# A nanobody's interface with Replication protein A 14 kDa subunit B-like

The target was Replication protein A 14 kDa subunit B-like, from Mesangiospermae.

Target sequence: MDTSSPSVFVNAELLRVHIGKKVRAVVHVIQSDGEITTGKSTDEHQLIVKGLPHVSLMSYVEVIGIAESDQSIRAETWTNFGNTFDTQSYNQVCQLANGEFKGLFL

Starting nanobody, numbered sequentially along the chain: EVQLVESGGGLVQPGGSLRLSCAASRFTFSRVWMLWVRQAPGKGLEWVSEINPSGGSTKYPDSVKGRFTISRDNAKNTLYLQMNSLRPEDTAVYYCAALGIIYEPSGHPGAGFYRGQGTLVTVSS

The two are predicted to dock like this:
Amino acid sequence: MDTSSPSVFVNAELLRVHIGKKVRAVVHVIQSDGEITTGKSTDEHQLIVKGLPHVSLMSYVEVIGIAESDQSIRAETWTNFGNTFDTQSYNQVCQLANGEFKGLFL
Amino acid sequence: EVQLVESGGGLVQPGGSLRLSCAASRFTFSRVWMLWVRQAPGKGLEWVSEINPSGGSTKYPDSVKGRFTISRDNAKNTLYLQMNSLRPEDTAVYYCAALGIIYEPSGHPGAGFYRGQGTLVTVSS
Repeated sequence: MDTSSPSVFVNAELLRVHIGKKVRAVVHVIQSDGEITTGKSTDEHQLIVKGLPHVSLMSYVEVIGIAESDQSIRAETWTNFGNTFDTQSYNQVCQLANGEFKGLFL
Repeated sequence: EVQLVESGGGLVQPGGSLRLSCAASRFTFSRVWMLWVRQAPGKGLEWVSEINPSGGSTKYPDSVKGRFTISRDNAKNTLYLQMNSLRPEDTAVYYCAALGIIYEPSGHPGAGFYRGQGTLVTVSS
């Protein structure tokens, strides 16, 4: 069966080791103009998302897309979670997916 | 909160087969990546299988590839692991697990790693 790898769970600090790969991240939106979204990753570092439509400021948005640089993602799909999200638990998911269980996600 | 209950473990001879089941509840099972992980005595967790929400994409480490098959039935909220050609080194507690973004019945997303209490598989003469 032809299978594609799942998106790699990342926060901003993990992005640089997955450049060119399909990644999954959550951005807390600070600025959005309908093409470029700037915000904070769940680890509080800056995250830039290209190709995301305009979203309300302070929203948490899950983005699945291609990591283009150590702080940018080109969006393919997204889900708006509204104004609340458990960022601490998400960072733990990132650590597990990039550590103890990384073989399944790489 | 997520509930996962494993069953189907037991004692089996080398070369034998077992089929594990995991009943899932209190989240939208059909939207979640599911895993089987195991823990042998005195060792850390080792993942043995992964399946995407639709069941169309599966992955296995080399240690079990070709012998184990993960599957899911989204209508019954059940995850399965078919284990064939079992070896003594497969002896472990097997856990059904979910990792990532999890949707509870309220629809609000959570994040985390969730596993059940496990089911013991012993492969021994």

All structures and binding outcomes here were predicted by computation, and none was measured.

## CDR2 and CDR3 near the ends of the target chain

The first step paired Ser57Thr in CDR2 with Leu99Gln in CDR3, and predicted binding got worse. Ser57 had only grazed the target's Thr3, whereas Leu99 had rested against its Val93 and Phe105. The variant could not be placed reliably on the target. A polar amide would plausibly suit those hydrophobic neighbours poorly, but this step could not separate the two substitutions. The starting sequence remained the working design.

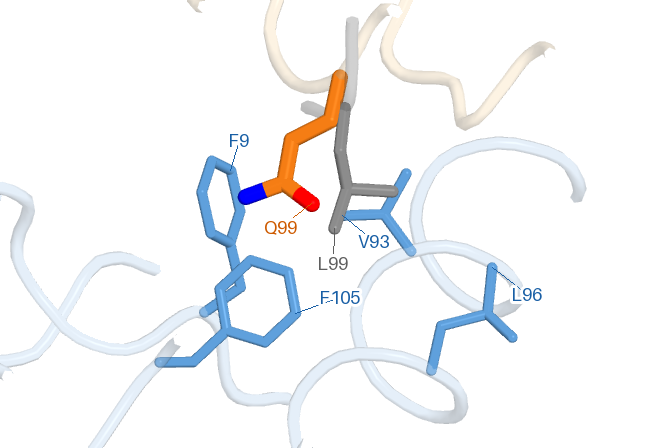
Leu99Gln is shown with the old side chain in gray, the new one in orange, and target residues Phe9, Val93, Leu96 and Phe105 in blue. The close-ups each come from a single predicted structure, whose polar contacts are dashed; a bond that most other predictions lack is treated as absent in the text.

In the next step, Lys59Ala in CDR2 rendered the modelled binder less sticky toward the target. Lys59 had hydrogen bonded to the backbone of target Leu104 and Leu106 while lying against Leu104. Alanine has neither the reach nor the amino group to hold the target's C-terminal tail this way, which probably explained why no dependable binding pose emerged. Lys59 was kept.

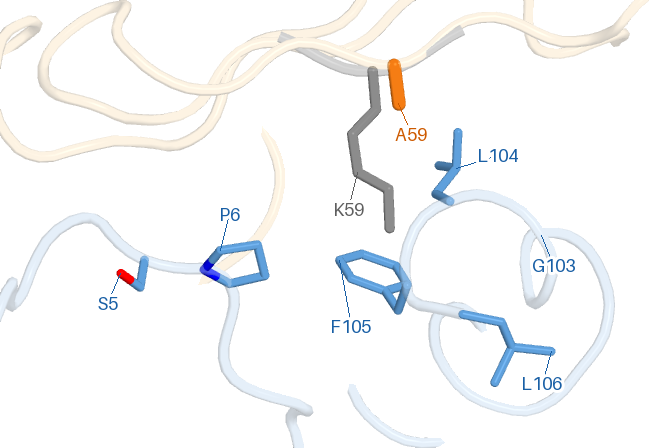
Lys59Ala is shown with target Ser5, Pro6 and the stretch from Gly103 to Leu106.

## CDR3 and the target's hydrophobic surface

When the binder carried Gly100Gln, its computed affinity fell. Gly100 had made only glancing contact with target Phe9 and Val93, and the variant's position on the target was uncertain. Light contact need not mean spare room: glutamine may have crowded the site or brought a polar group into nonpolar surroundings. The substitution was dropped.

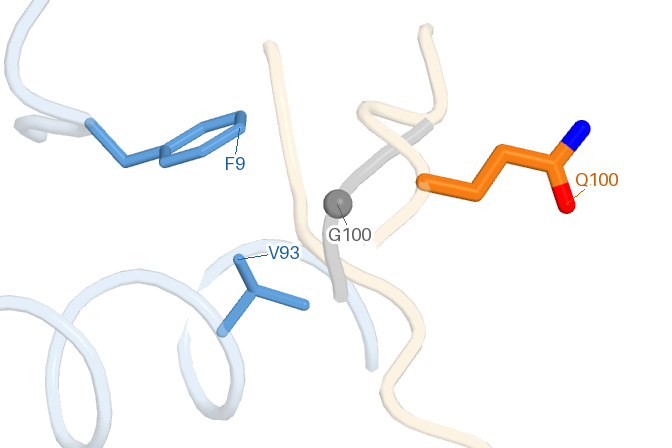
Gly100Gln is laid onto the earlier design's pose, beside target Phe9 and Val93.

As for Gly100Pro, predicted binding got worse too. The light touch on target Phe9 and Val93 gave way to a complex that could not be modelled with confidence. Proline is nonpolar, so polarity alone could not explain both results. Glycine's small size or backbone freedom seemed the likelier requirement, and it stayed.

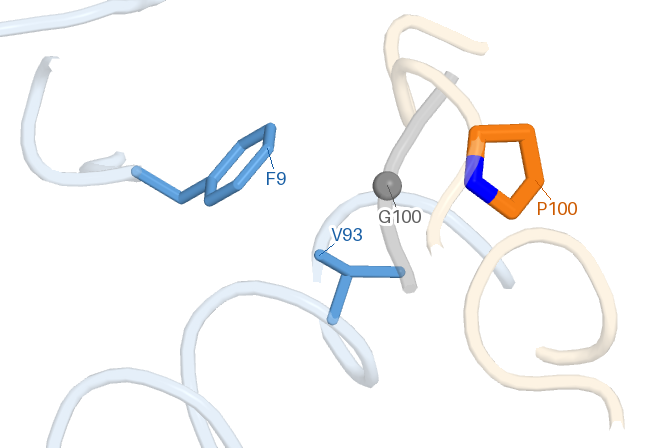
Gly100Pro is superimposed on the earlier design's pose, with target Phe9 and Val93.

Ala111Leu left the binder with a weaker predicted hold. Ala111 had sat against Ser89 and Tyr90 in a target helix, and the leucine variant found no convincing fit. A methyl group may have been all that this spot could accommodate, even though leucine offered more hydrophobic surface. The working design kept alanine.

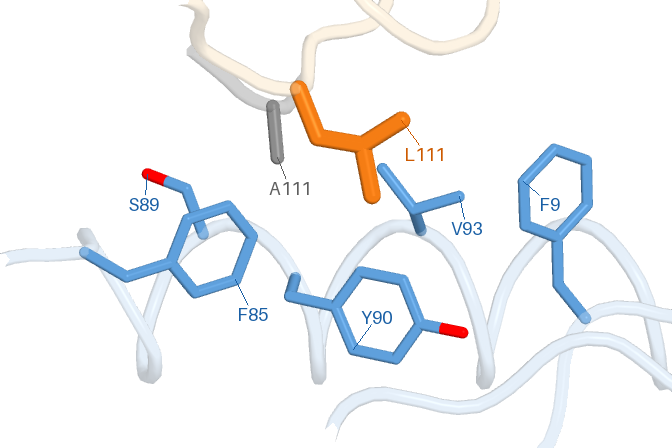
Ala111Leu is laid onto the earlier design's pose, near target Phe85, Ser89, Tyr90 and Val93.

With Ile101Trp, the binder's expected affinity dropped. Ile101 had nestled among the target's aromatic Phe81, Phe85 and Tyr90, but tryptophan's contacts could not be established. Its broad, rigid ring system was perhaps the wrong shape for a space that suited a compact, branched side chain. Isoleucine was retained.

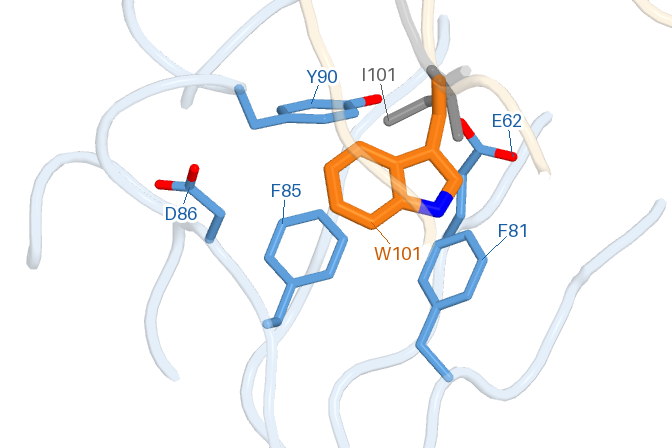
Ile101Trp is shown among target Glu62, Phe81, Phe85, Asp86 and Tyr90.

When it came to Leu99His, modelled binding worsened. Leucine's contacts with target Val93 and Phe105 were replaced by no trustworthy arrangement. Because this substitution came alone, it showed that position 99 mattered in its own right, presumably because a flat, polar imidazole matched the patch less well than leucine. It was not carried forward.

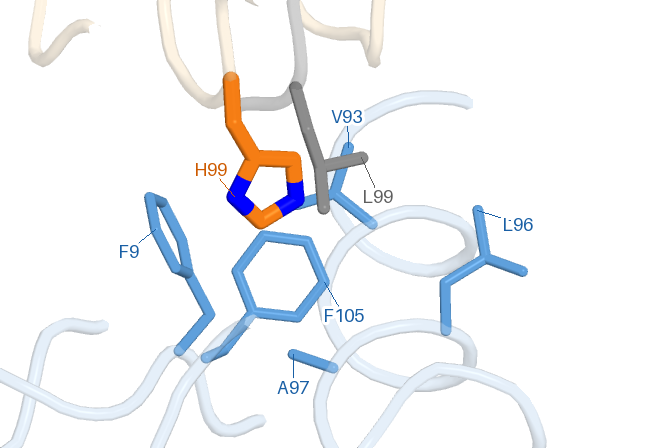
Leu99His is shown with target Phe9, Val93, Leu96, Ala97 and Phe105.

Phe113Arg made the binder less sticky in the prediction. The binder's Phe113 had lain against target Leu96 and Phe101, and with arginine the docking became doubtful. Burying a charge against such residues carries a cost in lost hydration, a likely reason for the decline. Phe113 stayed in place.

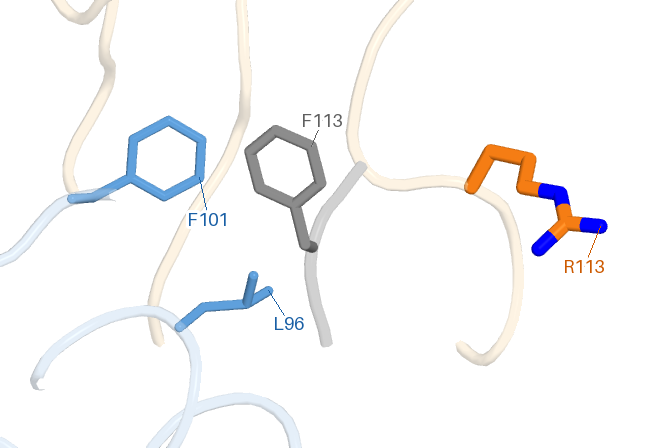
Phe113Arg is overlaid on the earlier design's pose, next to target Leu96 and Phe101.

When the binder carried Ile101Trp together with His108Ser, its predicted affinity fell. Ile101 had engaged target Phe81, Phe85 and Tyr90, while His108 had merely brushed target Thr84. The pair gave no reliable complex. Tryptophan had already fared poorly alone, so serine evidently did not rescue it, although serine's own effect remained unknown. Neither was kept.

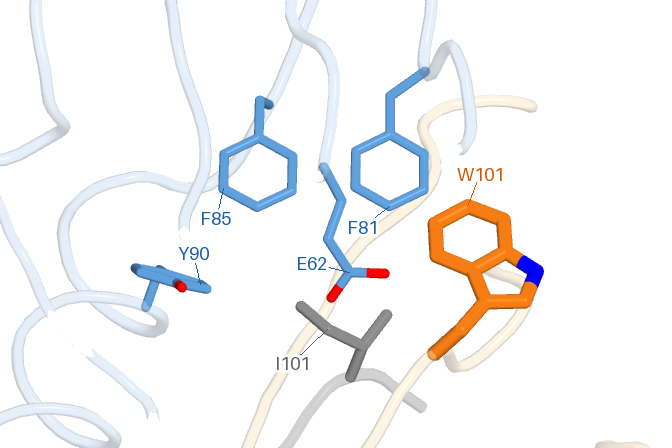
Ile101Trp, from the paired substitution, is shown with target Glu62, Phe81, Phe85 and Tyr90.

In the case of Ile101Glu, computed binding got worse. The variant had no well-defined pose to compare with isoleucine's seat among target Phe81, Phe85 and Tyr90. A carboxylate is generally a poor partner for aromatic ring faces, and the target's nearby Glu62 may have added repulsion. The working design was unchanged.

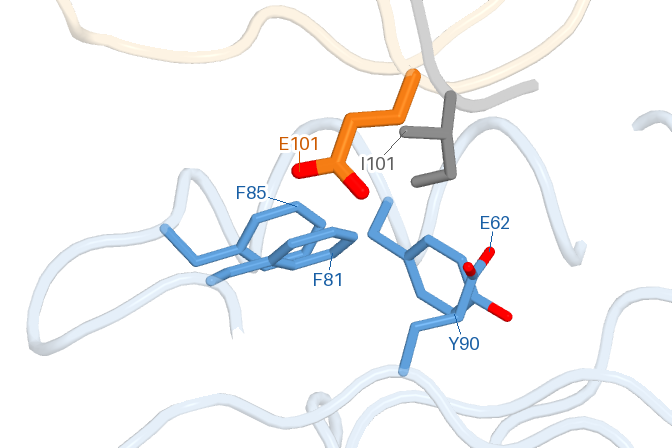
Ile101Glu is laid onto the earlier design's pose, among target Glu62, Phe81, Phe85 and Tyr90.

Ile101Lys, with the opposite charge, also loosened the predicted grip. Once more, no credible arrangement replaced isoleucine's contacts with the target's aromatic cluster. Since both charges and a bulky aromatic had all done worse, the simplest inference was that the site preferred a moderately sized hydrophobic residue. Ile101 remained.

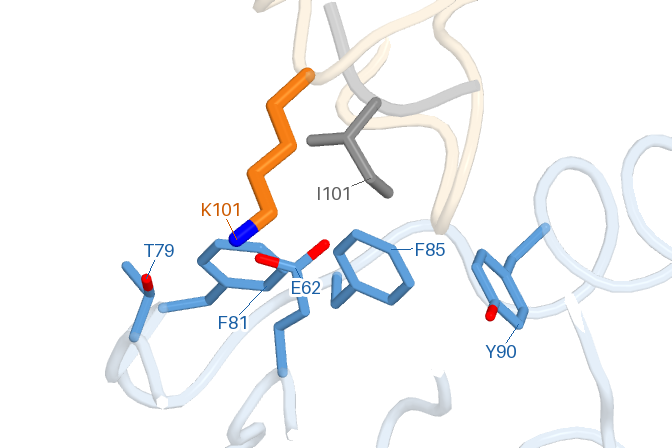
Ile101Lys is superimposed on the earlier design's pose, with target Glu62, Thr79, Phe81, Phe85 and Tyr90.

## Around the target's N-terminal loop

With Trp33Asp in CDR1, the binder's predicted affinity rose sharply. Trp33 had leaned on target Pro6, whereas Asp33 only skimmed target Phe9. Elsewhere, the binder's Leu99 gained contact with target Leu96. Aspartate made little contact itself, so removing the bulky ring may have let the hydrophobic surfaces settle together more closely. A benefit from the charge could not be excluded, since no other replacement was tried here. This variant became the working design.

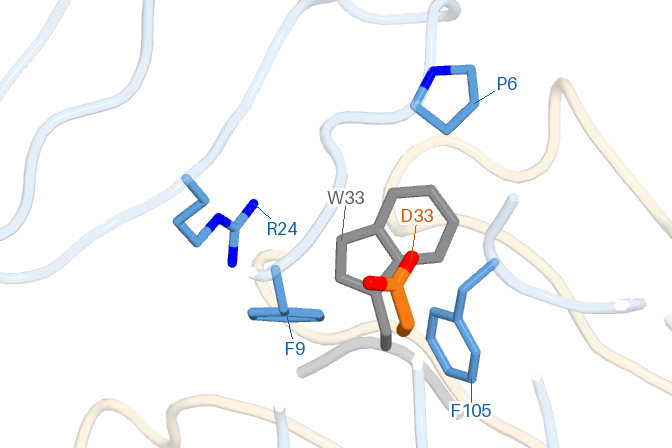
Trp33Asp is shown with target Pro6, Phe9, Arg24 and Phe105.

When it came to Ser57Arg in CDR2, modelled binding stayed about where it was. In the new working design, Ser57 had lightly touched target Ser4, and arginine made similarly faint contact with target Pro6. The longer, charged side chain apparently found no firm partner on this loop, and the substitution was set aside.

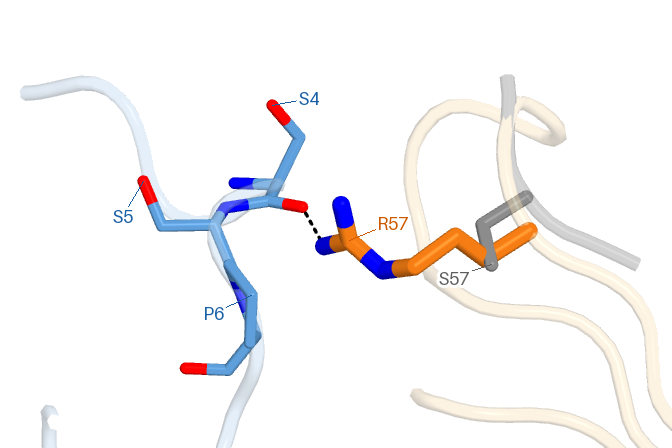
Ser57Arg is shown beside target Ser4, Ser5 and Pro6.

Ser57Thr, this time alone, rendered the modelled binder less sticky. Serine's slight contact with target Ser4 was exchanged for threonine pressing against target Pro6. The contacts did not explain the decline, a reminder that added packing need not improve a design. The working design kept serine at this step.

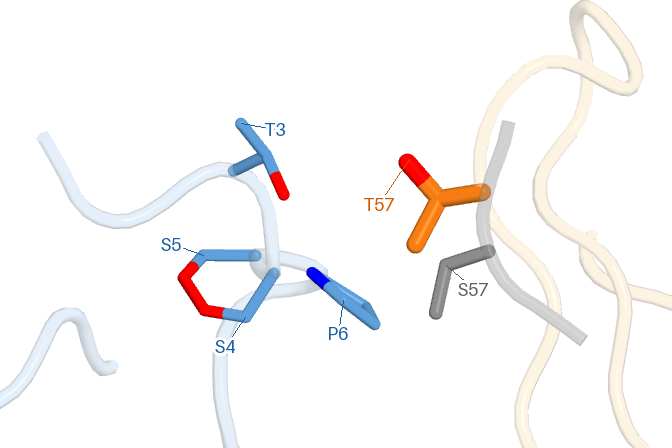
Ser57Thr is shown along the target stretch from Thr3 to Pro6.

When the binder carried both Ser57Arg and the CDR3 substitution Ser106Asp, its computed affinity climbed greatly. Arg57 grazed target Thr3 and Ser4, where serine had grazed only Ser4, and binder position 106 had no lasting target contact before or after. The larger changes lay elsewhere. The binder's Lys59 gained a hydrogen bond to the backbone of target Gly103, and its His108 gained one to target Thr84, while its Tyr103 lost contact with target Phe81.

Arginine alone had made little difference, so Asp106 appeared to matter, perhaps by influencing the shape of CDR3. It was never tried alone, however, and may have depended on Arg57. Both substitutions entered the working design.

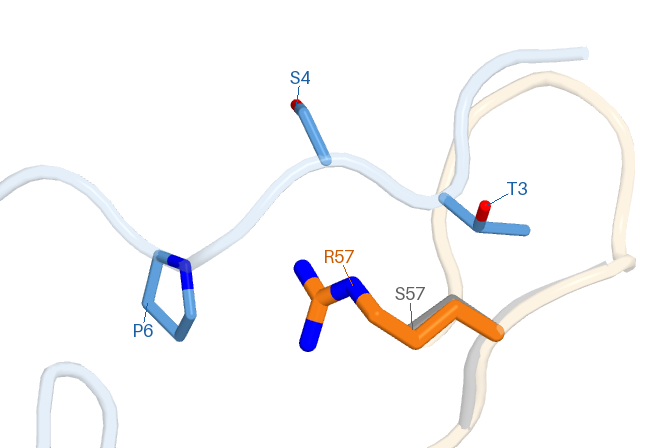
Ser57Arg is shown with target Thr3, Ser4 and Pro6, with the old binder laid onto the new pose.

## The base and middle of CDR3

As for Leu99Thr, predicted binding got far worse. By now Leu99 touched target Val93, Leu96, Phe101 and Phe105, and threonine kept only Phe105. The hydrogen bond from binder His108 to target Thr84 also disappeared. The shorter, more polar side chain probably left the hydrophobic patch underfilled. Leucine was retained.

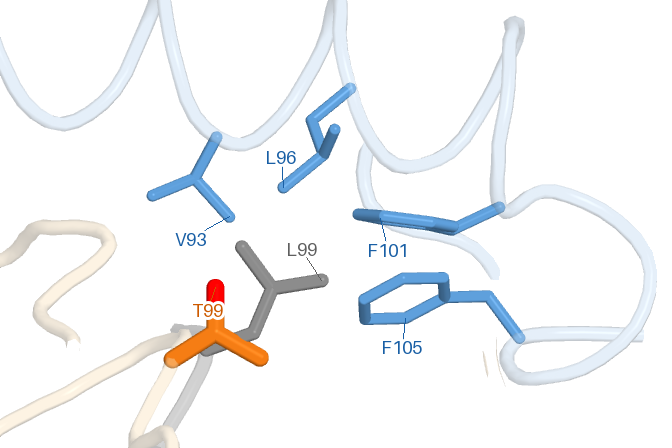
Leu99Thr is shown among target Val93, Leu96, Phe101 and Phe105.

Glu104Tyr rendered the binder stickier toward the target in the prediction. Neither side chain at this position made persistent contact with the target. Elsewhere, binder Pro109 gained packing against target Phe85, while binder His108 lost its hydrogen bond to target Thr84. A shift in CDR3 was one possible cause, but the contacts offered no direct explanation. Tyr104 was carried into the working design.

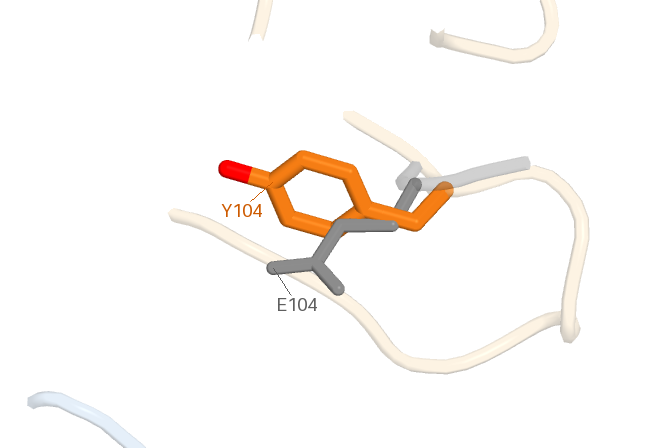
Glu104Tyr is shown with no target residue close enough to be drawn.

With Leu99Ile, the binder's expected affinity fell. Isoleucine preserved leucine's contacts with target Leu96, Phe101 and Phe105 but lost Val93, and the binder's Lys59 lost its hydrogen bond to the backbone of target Gly103. The two side chains share size and hydrophobic character but branch at different atoms, which suggested that shape mattered here as well. Leu99 stayed.

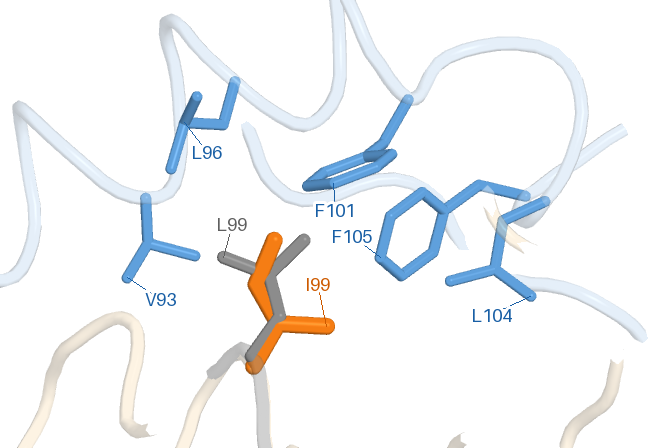
Leu99Ile is shown with target Val93, Leu96, Phe101, Leu104 and Phe105.

## The interface as a whole

The best design of the series carried Trp33Asp, Ser57Arg, Glu104Tyr and Ser106Asp. Its predicted binding was far better than that of the starting nanobody, and its interface was modelled with confidence.

Final sequence: EVQLVESGGGLVQPGGSLRLSCAASRFTFSRVDMLWVRQAPGKGLEWVSEINPSGGRTKYPDSVKGRFTISRDNAKNTLYLQMNSLRPEDTAVYYCAALGIIYYPDGHPGAGFYRGQGTLVTVSS

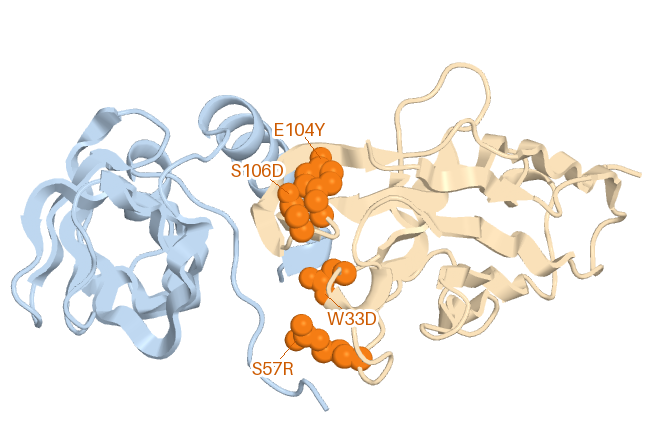
The whole final complex is shown with the target in pale blue, the binder in pale orange and the side chains that differ from the start as orange spheres.

The predictions favored a closely fitted, hydrophobic CDR3. Leucine at 99 covered target Val93, Leu96, Phe101 and Phe105, and isoleucine at 101 met target Phe81, Phe85 and Tyr90. Phenylalanine at 113 lay against target Leu96 and Phe101, while the small Gly100 and Ala111 outperformed their larger replacements. The binder's Tyr103 and Pro109, never varied, both touched target Phe81 in the final model.

Toward the target's C-terminus, the predictions favored lysine at 59, hydrogen bonding to the backbone of target Gly103, Leu104 and Leu106. The binder's Leu35, Val37, Leu45, Trp47 and Glu50 supplied further packing around target Phe101 and Leu104, although no alternatives were tested. At the margins, the preferred binder had aspartate at 33, tyrosine at 104, and Asp106 together with Arg57, which in the final model hydrogen bonded to the backbone of target Ser4.

The choices to avoid in the binder, by these predictions, were polar or differently branched residues at 99, charge or a large ring at 101, arginine at 113, glutamine or proline at 100, extra bulk at 111, alanine at 59, threonine at 57 and tryptophan at 33.